The binder covers a largely helical surface of a BON domain-containing protein from Streptosporangiaceae, where arginines lie beside an acidic stretch and several aromatic side chains.

Target sequence: MSHEAPHHVEDHVASHHDAPHYVAARVQRALAEDERTYELGIRVDIRGDQLFLRGQVEGAERRAQVAAVAAENAPWLTVRNEVTVVEVREPGEEETL

Starting antibody Fv: VH: QVQLQESGPGLVKPSETLSLTCTVSGFSLRRAVIHWVRQAPGKGLEWLGVIYGNGITEYNTPFTSRLTISVDTSKNQFSLKLSSVTAADTAVYYCARSKNGGFVHWGQGTLVTVSS VL: EIVLTQSPDFQSVTPKEKVTITCRASQSVHKFLHWYQQKPDQSPKLLIKHAGTLASGIPSRFSGSGSGTDFTLTINSLEAEDAATYYCQQYFNYLDTFGQGTKLEIK

Predicted structure:
Amino acid sequence: MSHEAPHHVEDHVASHHDAPHYVAARVQRALAEDERTYELGIRVDIRGDQLFLRGQVEGAERRAQVAAVAAENAPWLTVRNEVTVVEVREPGEEETL
Amino acid sequence: QVQLQESGPGLVKPSETLSLTCTVSGFSLRRAVIHWVRQAPGKGLEWLGVIYGNGITEYNTPFTSRLTISVDTSKNQFSLKLSSVTAADTAVYYCARSKNGGFVHWGQGTLVTVSS
Amino acid sequence: EIVLTQSPDFQSVTPKEKVTITCRASQSVHKFLHWYQQKPDQSPKLLIKHAGTLASGIPSRFSGSGSGTDFTLTINSLEAEDAATYYCQQYFNYLDTFGQGTKLEIK
């Protein structure tokens, strides 16, 4: 819970249902540029007060870091980590293109 | 040891297309988040857009009809094209690499003058 | 569109004094705001990240604070080399924007 919003009361008609999706784009940018993740293949969907992460990563630690980066970049949202782990290789050397 | 270097013509005629390249080194293109920012003489910074290593782009609203940013992974180069230029497009053009939303590495900038 | 308005536009400053520069956003950007320093004929340099974190290699006399709409950059004991133009930048939405800049000159 963020300490910057001490009296945030969610009424039944909070104006969140039409929120711009620019937050999703910023989270995707953060995932691409953060050294913990460097991920271009994670989809970010925001529905209500929830942020869904979908896609595949190598290793459980990377899956956790994807959620951590997302939470840091959208602290007012609840992150639902639906990223799955593939068991192809150890994290350590990243493919470059 | 991250390096970015802008290159292109210094003079462009009105109504033509401004074309610039940004040659990068010291990081993998998979980790590339490259922005273009310009600065008119004596004025502030203006963000133009961003490209990721996989070619996905986002453009600042005033430029969506004139601006194309692209990447050539075989050459470690990012490119900017701005069509239908006017004197208002005279500026120093920078490419910059971002991390956590901040522009942590900048090229030296290249001045482009739009004049007949 | 999020508009960042800096204050002041220009300030003549004396070495060793404390200098405060402000940036106001037209709507909340939470803590998604950076500060840059640009000296004449140089590229901008990242100074403060995420409202308050010093970027790598930045002297501790620089500090940042704020959240939401009101942000402050402070130079606690001005050095002559701090004469430069300072910009705030919000990165809350996908359209990055900069403030108009604050120019500091040494008296």

At the outset, the heavy chain meets target Glu33, Glu35, Tyr38 and Leu40, the light chain meets target Tyr22, Arg26 and Trp76, and both reach target Arg29. Numbering is sequential along each chain. All structures and outcomes here are computed, and none is confirmed by experiment.

## Heavy 33, 52 and 98

Q: Heavy Val33 rests against target Arg29, Ala32 and Glu33, heavy Tyr52 touches Arg29, and heavy Ser98 hydrogen-bonds to Glu33. What follows from heavy Val33→Leu, Tyr52→Gly and Ser98→Asn?

A: The design ranks worse, so the starting sequence stays. No reliable pose emerges, but losing a ring while enlarging other contact residues may spoil the fit.

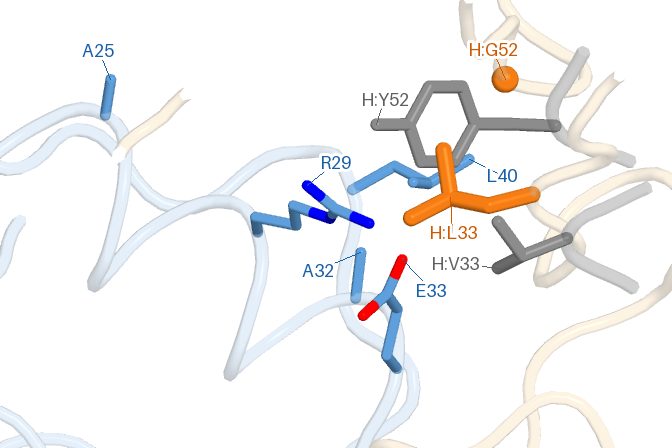
Heavy Val33→Leu and Tyr52→Gly, with old side chains in gray, new in orange, and target residues including Arg29, Ala32 and Glu33 in blue. Only one of the repeated predictions is pictured each time, with dashes for its possible hydrogen bonds; the discussion ignores those that don't recur across predictions.

## Heavy 99 and light 95

Q: Heavy Lys99 forms a salt bridge with target Glu35, while light Leu95 has no lasting target contact. How do heavy Lys99→Leu and light Leu95→Pro fare?

A: Predicted affinity is far higher, and both carry forward. The leucine only grazes target Glu33 and Tyr38, and the proline makes no steady contact. The pose shifts, however, adding hydrogen bonds from light His30 to target Asp18 and from the light Tyr91 backbone to target Arg29. Either replacement may help by reshaping a loop.

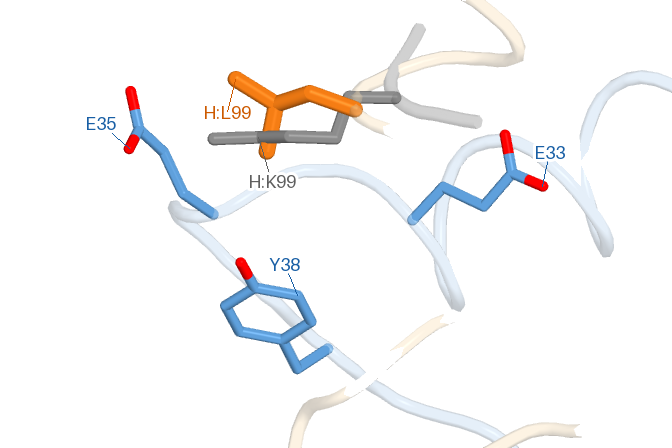
Heavy Lys99→Leu beside target Glu33, Glu35 and Tyr38.

## Heavy 31 and 103, light 93

Q: Heavy Arg31 lies against target Tyr38, near the like-charged target Arg62. Heavy Phe103 has no steady contact, and light Asn93 touches target Tyr22 and hydrogen-bonds to its backbone. What about heavy Arg31→Asp and Phe103→Leu with light Asn93→Met?

A: This ranks lower than the best design so far. In a shifted pose, the aspartate still meets Tyr38, and the methionine meets Tyr22 without the hydrogen bond. That loss, or weaker internal packing at heavy 103, could contribute.

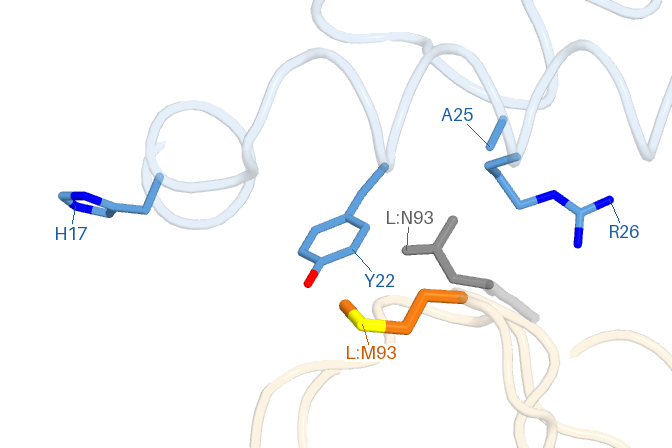
Light Asn93→Met with target His17, Tyr22 and Arg26.

## Heavy 31 and light 91

Q: Light Tyr91 leans on target Arg26, and its backbone hydrogen-bonds to target Arg26 and Arg29. What if light Tyr91→Thr accompanies heavy Arg31→Asp, beside target Tyr38?

A: The pair is predicted to diminish binding sharply. With no dependable pose, contacts cannot explain why.

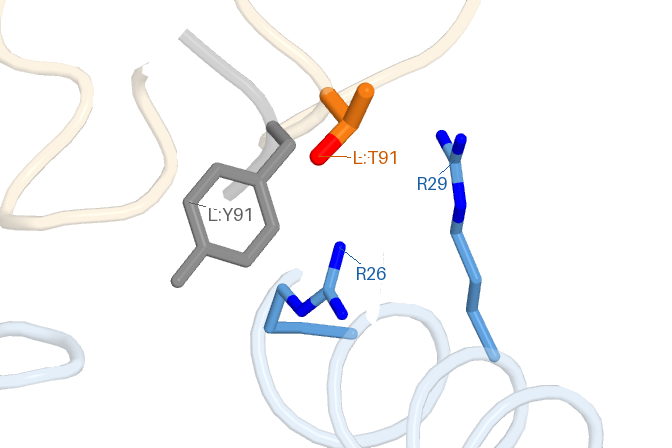
Light Tyr91→Thr beside target Arg26 and Arg29.

## Heavy 35 and light 93

Q: Heavy His35 brushes target Arg29 and Glu33, and light Asn93 bonds to the target Tyr22 backbone. What do heavy His35→Leu and light Asn93→Ile do?

A: Together they rank worse. The leucine only skims Arg29, the isoleucine meets target His17 instead of Tyr22, and light Tyr94 loses a hydrogen bond to Arg29 as the pose moves. The light chain loop may sit less snugly.

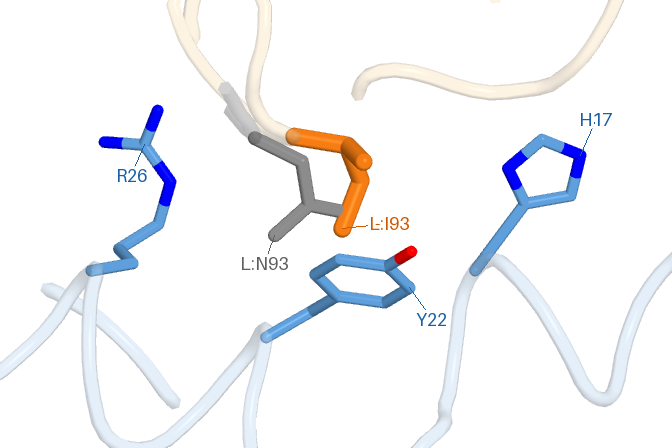
Light Asn93→Ile near target His17, Tyr22 and Arg26, with the old binder laid onto the new pose.

## Heavy 31, light 91 and 93

Q: Heavy Arg31 still touches target Tyr38, light Tyr91 target Arg26 and Arg29, and light Asn93 target Tyr22. What happens when heavy Arg31→Asp joins light Tyr91→Thr and Asn93→Met?

A: The combination ranks better and becomes the best design so far. The threonine keeps the backbone bonds, adds a hydrogen bond to Arg26 and rests on Arg29. The methionine lies against target His17 and Tyr22, and the aspartate keeps Tyr38 while plausibly easing repulsion from target Arg62. The shifted pose also settles heavy Leu99 onto Tyr38.

Only light Met93 separates this design from the pair that ranks far worse, so it helps in this setting. Since it also appears in a losing design, these replacements probably depend on one another.

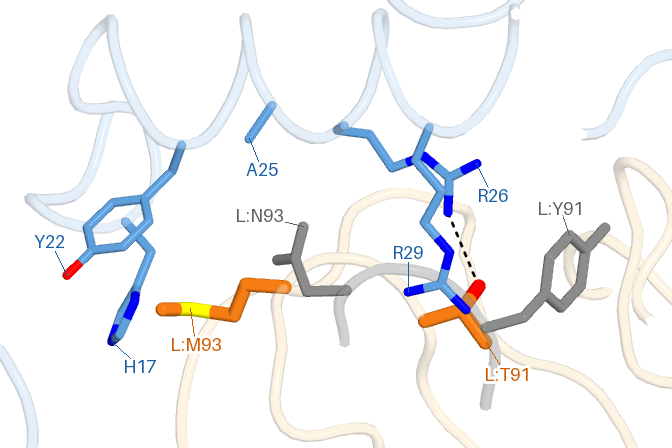
Light Tyr91→Thr and Asn93→Met with target His17, Tyr22, Arg26 and Arg29.

## Heavy 52 and 103

Q: Heavy Tyr52 now covers target Ala32 and Leu40, and heavy Phe103 just reaches target Arg29. How do heavy Tyr52→Phe and Phe103→Gln compare?

A: Predicted affinity is much lower. The new ring keeps its partners and adds Arg29, which the glutamine hardly reaches, but light Thr91 loses its side-chain bond to target Arg26. A polar residue at heavy 103 may unsettle packing between the chains, though the missing hydroxyl could also matter.

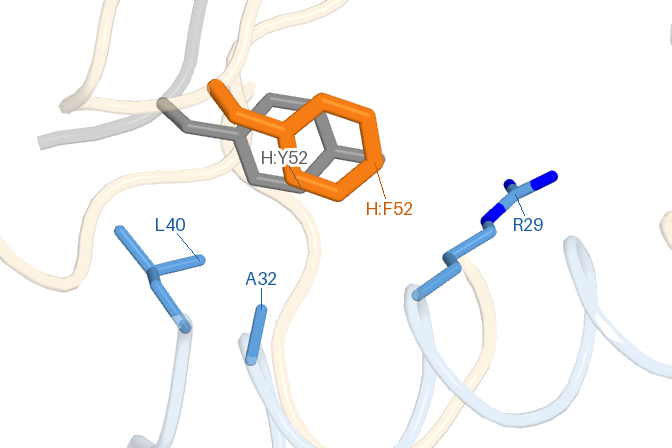
Heavy Tyr52→Phe beside target Arg29, Ala32 and Leu40.

## Heavy 31 and 99

Q: Heavy Asp31 and Leu99 both contact target Tyr38. What comes of the reversions heavy Asp31→Arg and Leu99→Lys?

A: The design ranks far lower. The lysine regains its salt bridge to target Glu35 but leaves Tyr38, the arginine again approaches target Arg62, and light Thr91 loses its side-chain bond to target Arg26. The salt bridge apparently cannot offset these changes.

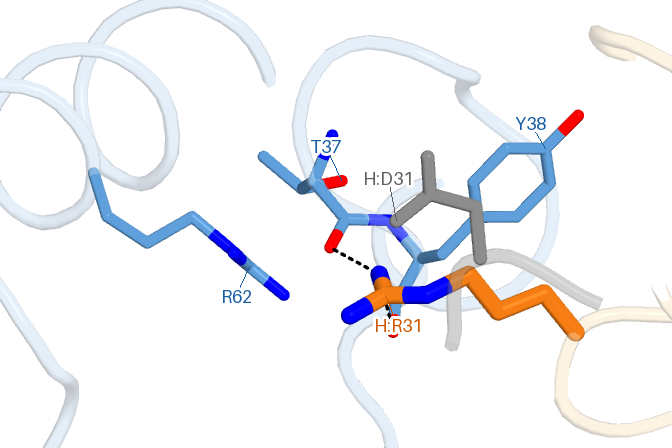
Heavy Asp31→Arg with target Thr37, Tyr38 and Arg62.

## Heavy 99 and 100, light 92

Q: Heavy Leu99 touches target Tyr38, and light Phe92 touches target Arg26. Heavy Asn100 bonds backbone to backbone with target Glu33 and rests on target Asp34. What of heavy Leu99→Lys and Asn100→His with light Phe92→Ser?

A: They are predicted to be very harmful. The pose is uncertain, so lost nonpolar packing from both chains is only a possible cause.

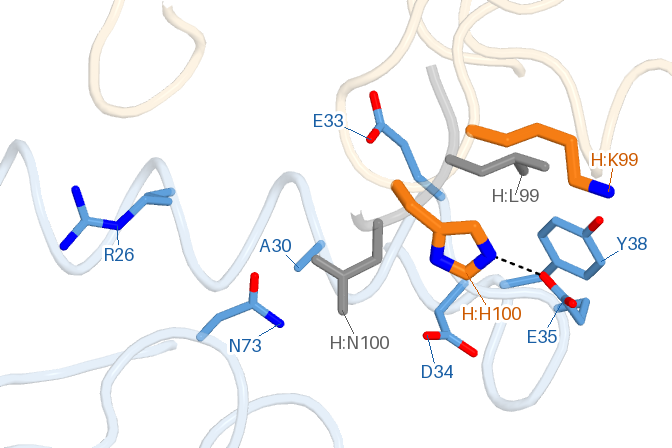
Heavy Asn100→His and Leu99→Lys near target Glu33, Asp34, Glu35 and Tyr38.

## Heavy 104, light 55 and 94

Q: Heavy Val104 and light Ala55 lack steady target contacts, while light Tyr94 lies along target Arg29. Where does a design with heavy Val104→Asp, light Ala55→Glu and light Tyr94→Val land?

A: It ranks about the same and is not kept. Neither acid engages the target, and the valine scarcely reaches Arg29. Heavy Asn100 gains a hydrogen bond to target Glu35, perhaps balancing losses that include the light Thr91 backbone bond to Arg29.

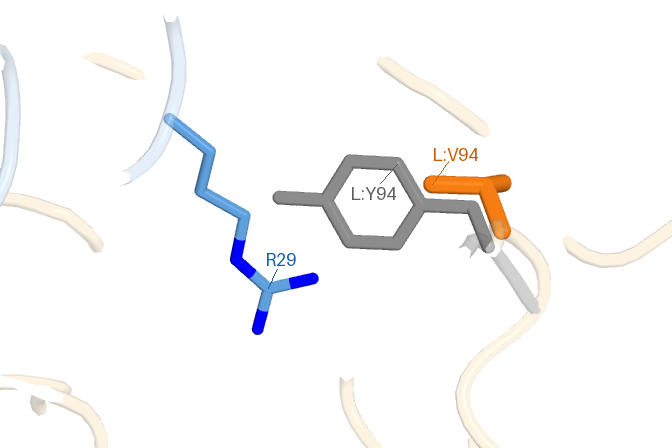
Light Tyr94→Val beside target Arg29.

## Heavy 35 and 100, light 32

Q: Heavy His35 grazes target Arg29, heavy Asn100 holds target Glu33 and Asp34, and light Phe32 sits against target Arg26 and Asn73. What follows from heavy His35→Trp and Asn100→His with light Phe32→Glu?

A: This design ranks far worse. It has no trustworthy pose, though crowding by the larger residues or loss of the phenyl ring may be responsible.

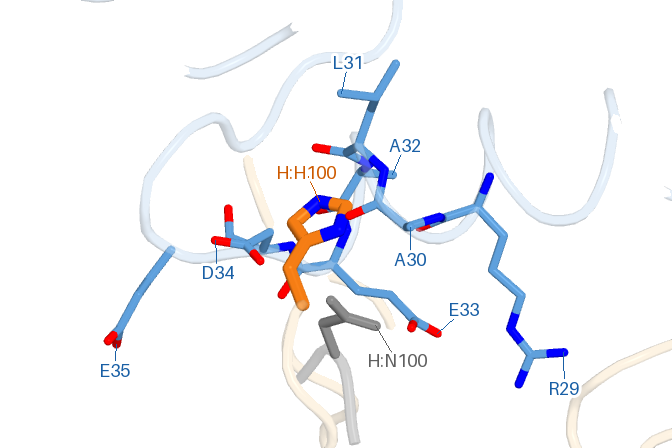
Heavy Asn100→His near target Glu33, Asp34 and Glu35, with the variant laid onto the earlier design's pose.

## Heavy 31 and 100

Q: With heavy Asp31 on target Tyr38 and heavy Asn100 on target Glu33 and Asp34, what do heavy Asp31→Arg and Asn100→Ser bring?

A: They are predicted to diminish binding greatly. No clear pose results, but renewed repulsion from target Arg62 and a shorter reach at heavy 100 are both candidates.

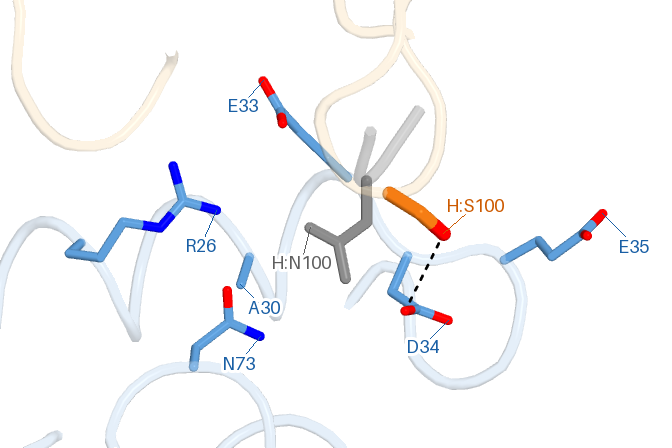
Heavy Asn100→Ser with target Glu33, Asp34 and Glu35.

## Heavy 56 and 104, light 55

Q: Heavy Ile56, heavy Val104 and light Ala55 have no lasting hold on the target. How do heavy Ile56→Asn, heavy Val104→Asp and light Ala55→Glu fare?

A: The design ranks higher, and all three carry forward. None makes a steady contact, so the effect is presumably indirect. Heavy Asn100 trades its contact with target Asp34 for a hydrogen bond to target Glu35, and heavy Arg97 loses its bond to target Tyr38. The earlier design with these acids differs at both heavy 56 and light 94, so the asparagine cannot take sole credit.

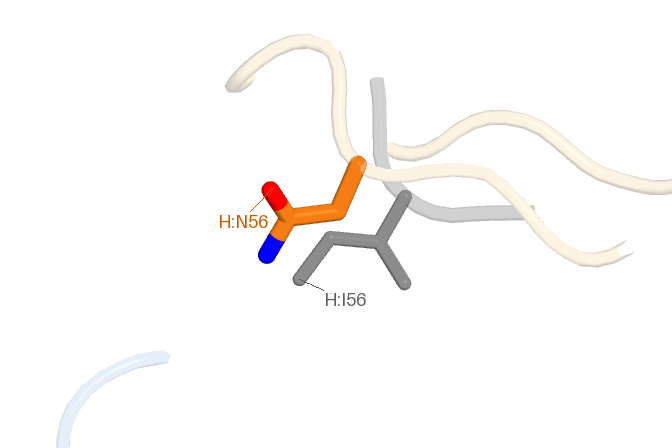
Heavy Ile56→Asn, with no target residue close enough to draw.

## Light 30 and 31

Q: Light His30 hydrogen-bonds to target Asp18 and touches target Trp76, while light Lys31 bonds to the target Glu72 backbone. What about light His30→Arg and Lys31→Tyr?

A: Predicted affinity is far lower. The pose is unresolved, but the bulkier side chains may be unable to reproduce those bonds.

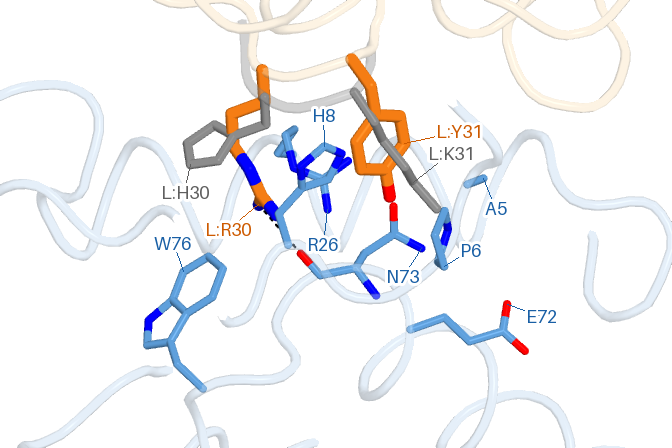
Light His30→Arg and Lys31→Tyr near target Glu72, Asn73 and Trp76.

## Heavy 99 and 100

Q: Heavy Leu99 rests on target Glu35 and Tyr38. Heavy Asn100 bonds to the target Glu33 backbone and to both backbone and side chain of Glu35. What results from heavy Leu99→Ile and Asn100→Gly?

A: The pair ranks much worse. The isoleucine keeps Tyr38 and the glycine keeps the Glu33 bond, but both let go of Glu35, which probably matters. Light Thr91 also loses its side-chain bond to target Arg26.

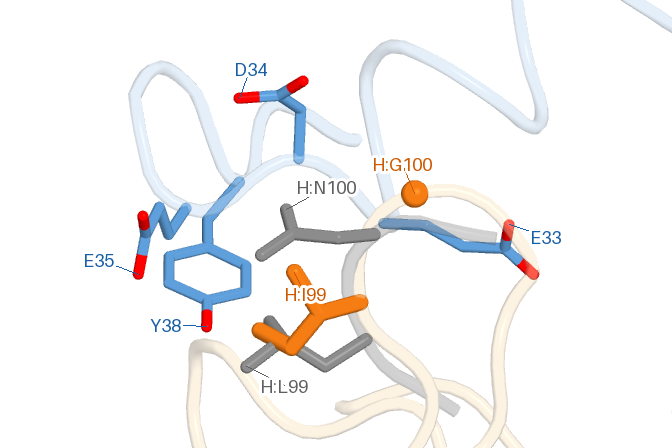
Heavy Asn100→Gly and Leu99→Ile beside target Glu33, Glu35 and Tyr38.

## Heavy 52, light 28 and 91

Q: Heavy Tyr52 covers target Ala32 and Leu40, light Ser28 has no steady contact, and light Thr91 bonds to target Arg26 and Arg29. What happens with heavy Tyr52→Trp, light Ser28→Thr and light Thr91→Tyr?

A: The set is predicted to be strongly harmful. No reliable pose shows why, though the larger side chains may not fit.

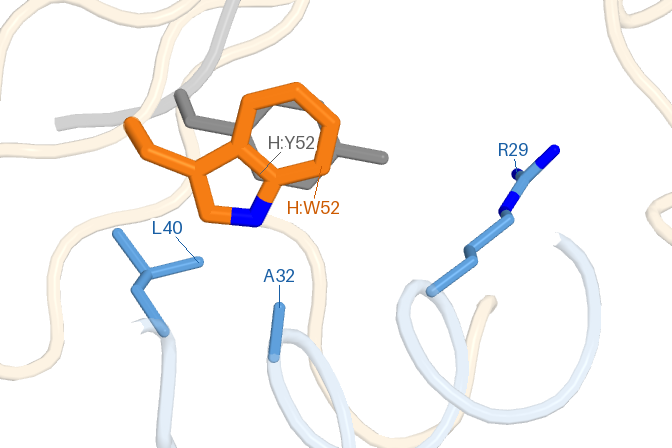
Heavy Tyr52→Trp with target Arg29, Ala32 and Leu40.

## What the target wants

The overall best ranks far better than the start. It carries heavy Arg31→Asp, Ile56→Asn, Lys99→Leu and Val104→Asp, with light Ala55→Glu, Tyr91→Thr, Asn93→Met and Leu95→Pro.

Final sequence: VH: QVQLQESGPGLVKPSETLSLTCTVSGFSLRDAVIHWVRQAPGKGLEWLGVIYGNGNTEYNTPFTSRLTISVDTSKNQFSLKLSSVTAADTAVYYCARSLNGGFDHWGQGTLVTVSS VL: EIVLTQSPDFQSVTPKEKVTITCRASQSVHKFLHWYQQKPDQSPKLLIKHAGTLESGIPSRFSGSGSGTDFTLTINSLEAEDAATYYCQQTFMYPDTFGQGTKLEIK

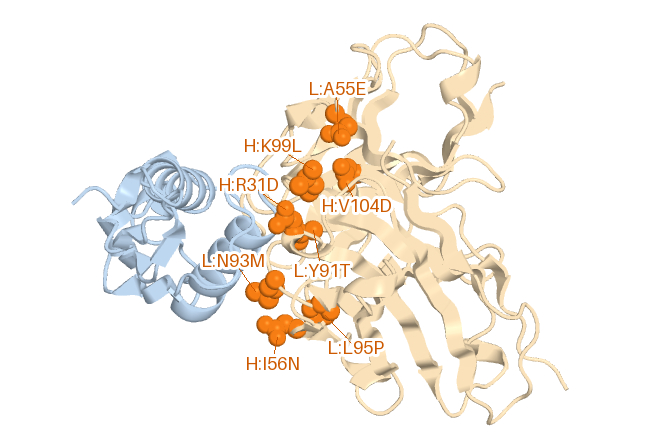
The whole final complex, with the target pale blue, the binder pale orange and side chains that differ from the start as orange spheres.

Because replacements come in groups, preferences at single positions remain inferences. On the light chain, the predictions favor surrounding target Arg26 and Arg29 with a small hydroxyl side chain at 91, an acid at 96 and aromatic rings at 32 and 92. Light Thr91 is favored together with a flexible, nonpolar light Met93 against target Tyr22, while light His30 and Lys31 supply hydrogen bonds to target Asp18 and Glu72.

On the heavy chain, they favor an acid at 31 and leucine at 99 against target Tyr38, an amide at 100 bonding to target Glu35, small Val33 and Ser98 at target Glu33, and tyrosine at 52 over target Ala32 and Leu40. They disfavor designs that restore positive charge at heavy 31 or 99, or that replace heavy His35, Tyr52, Asn100 or Phe103.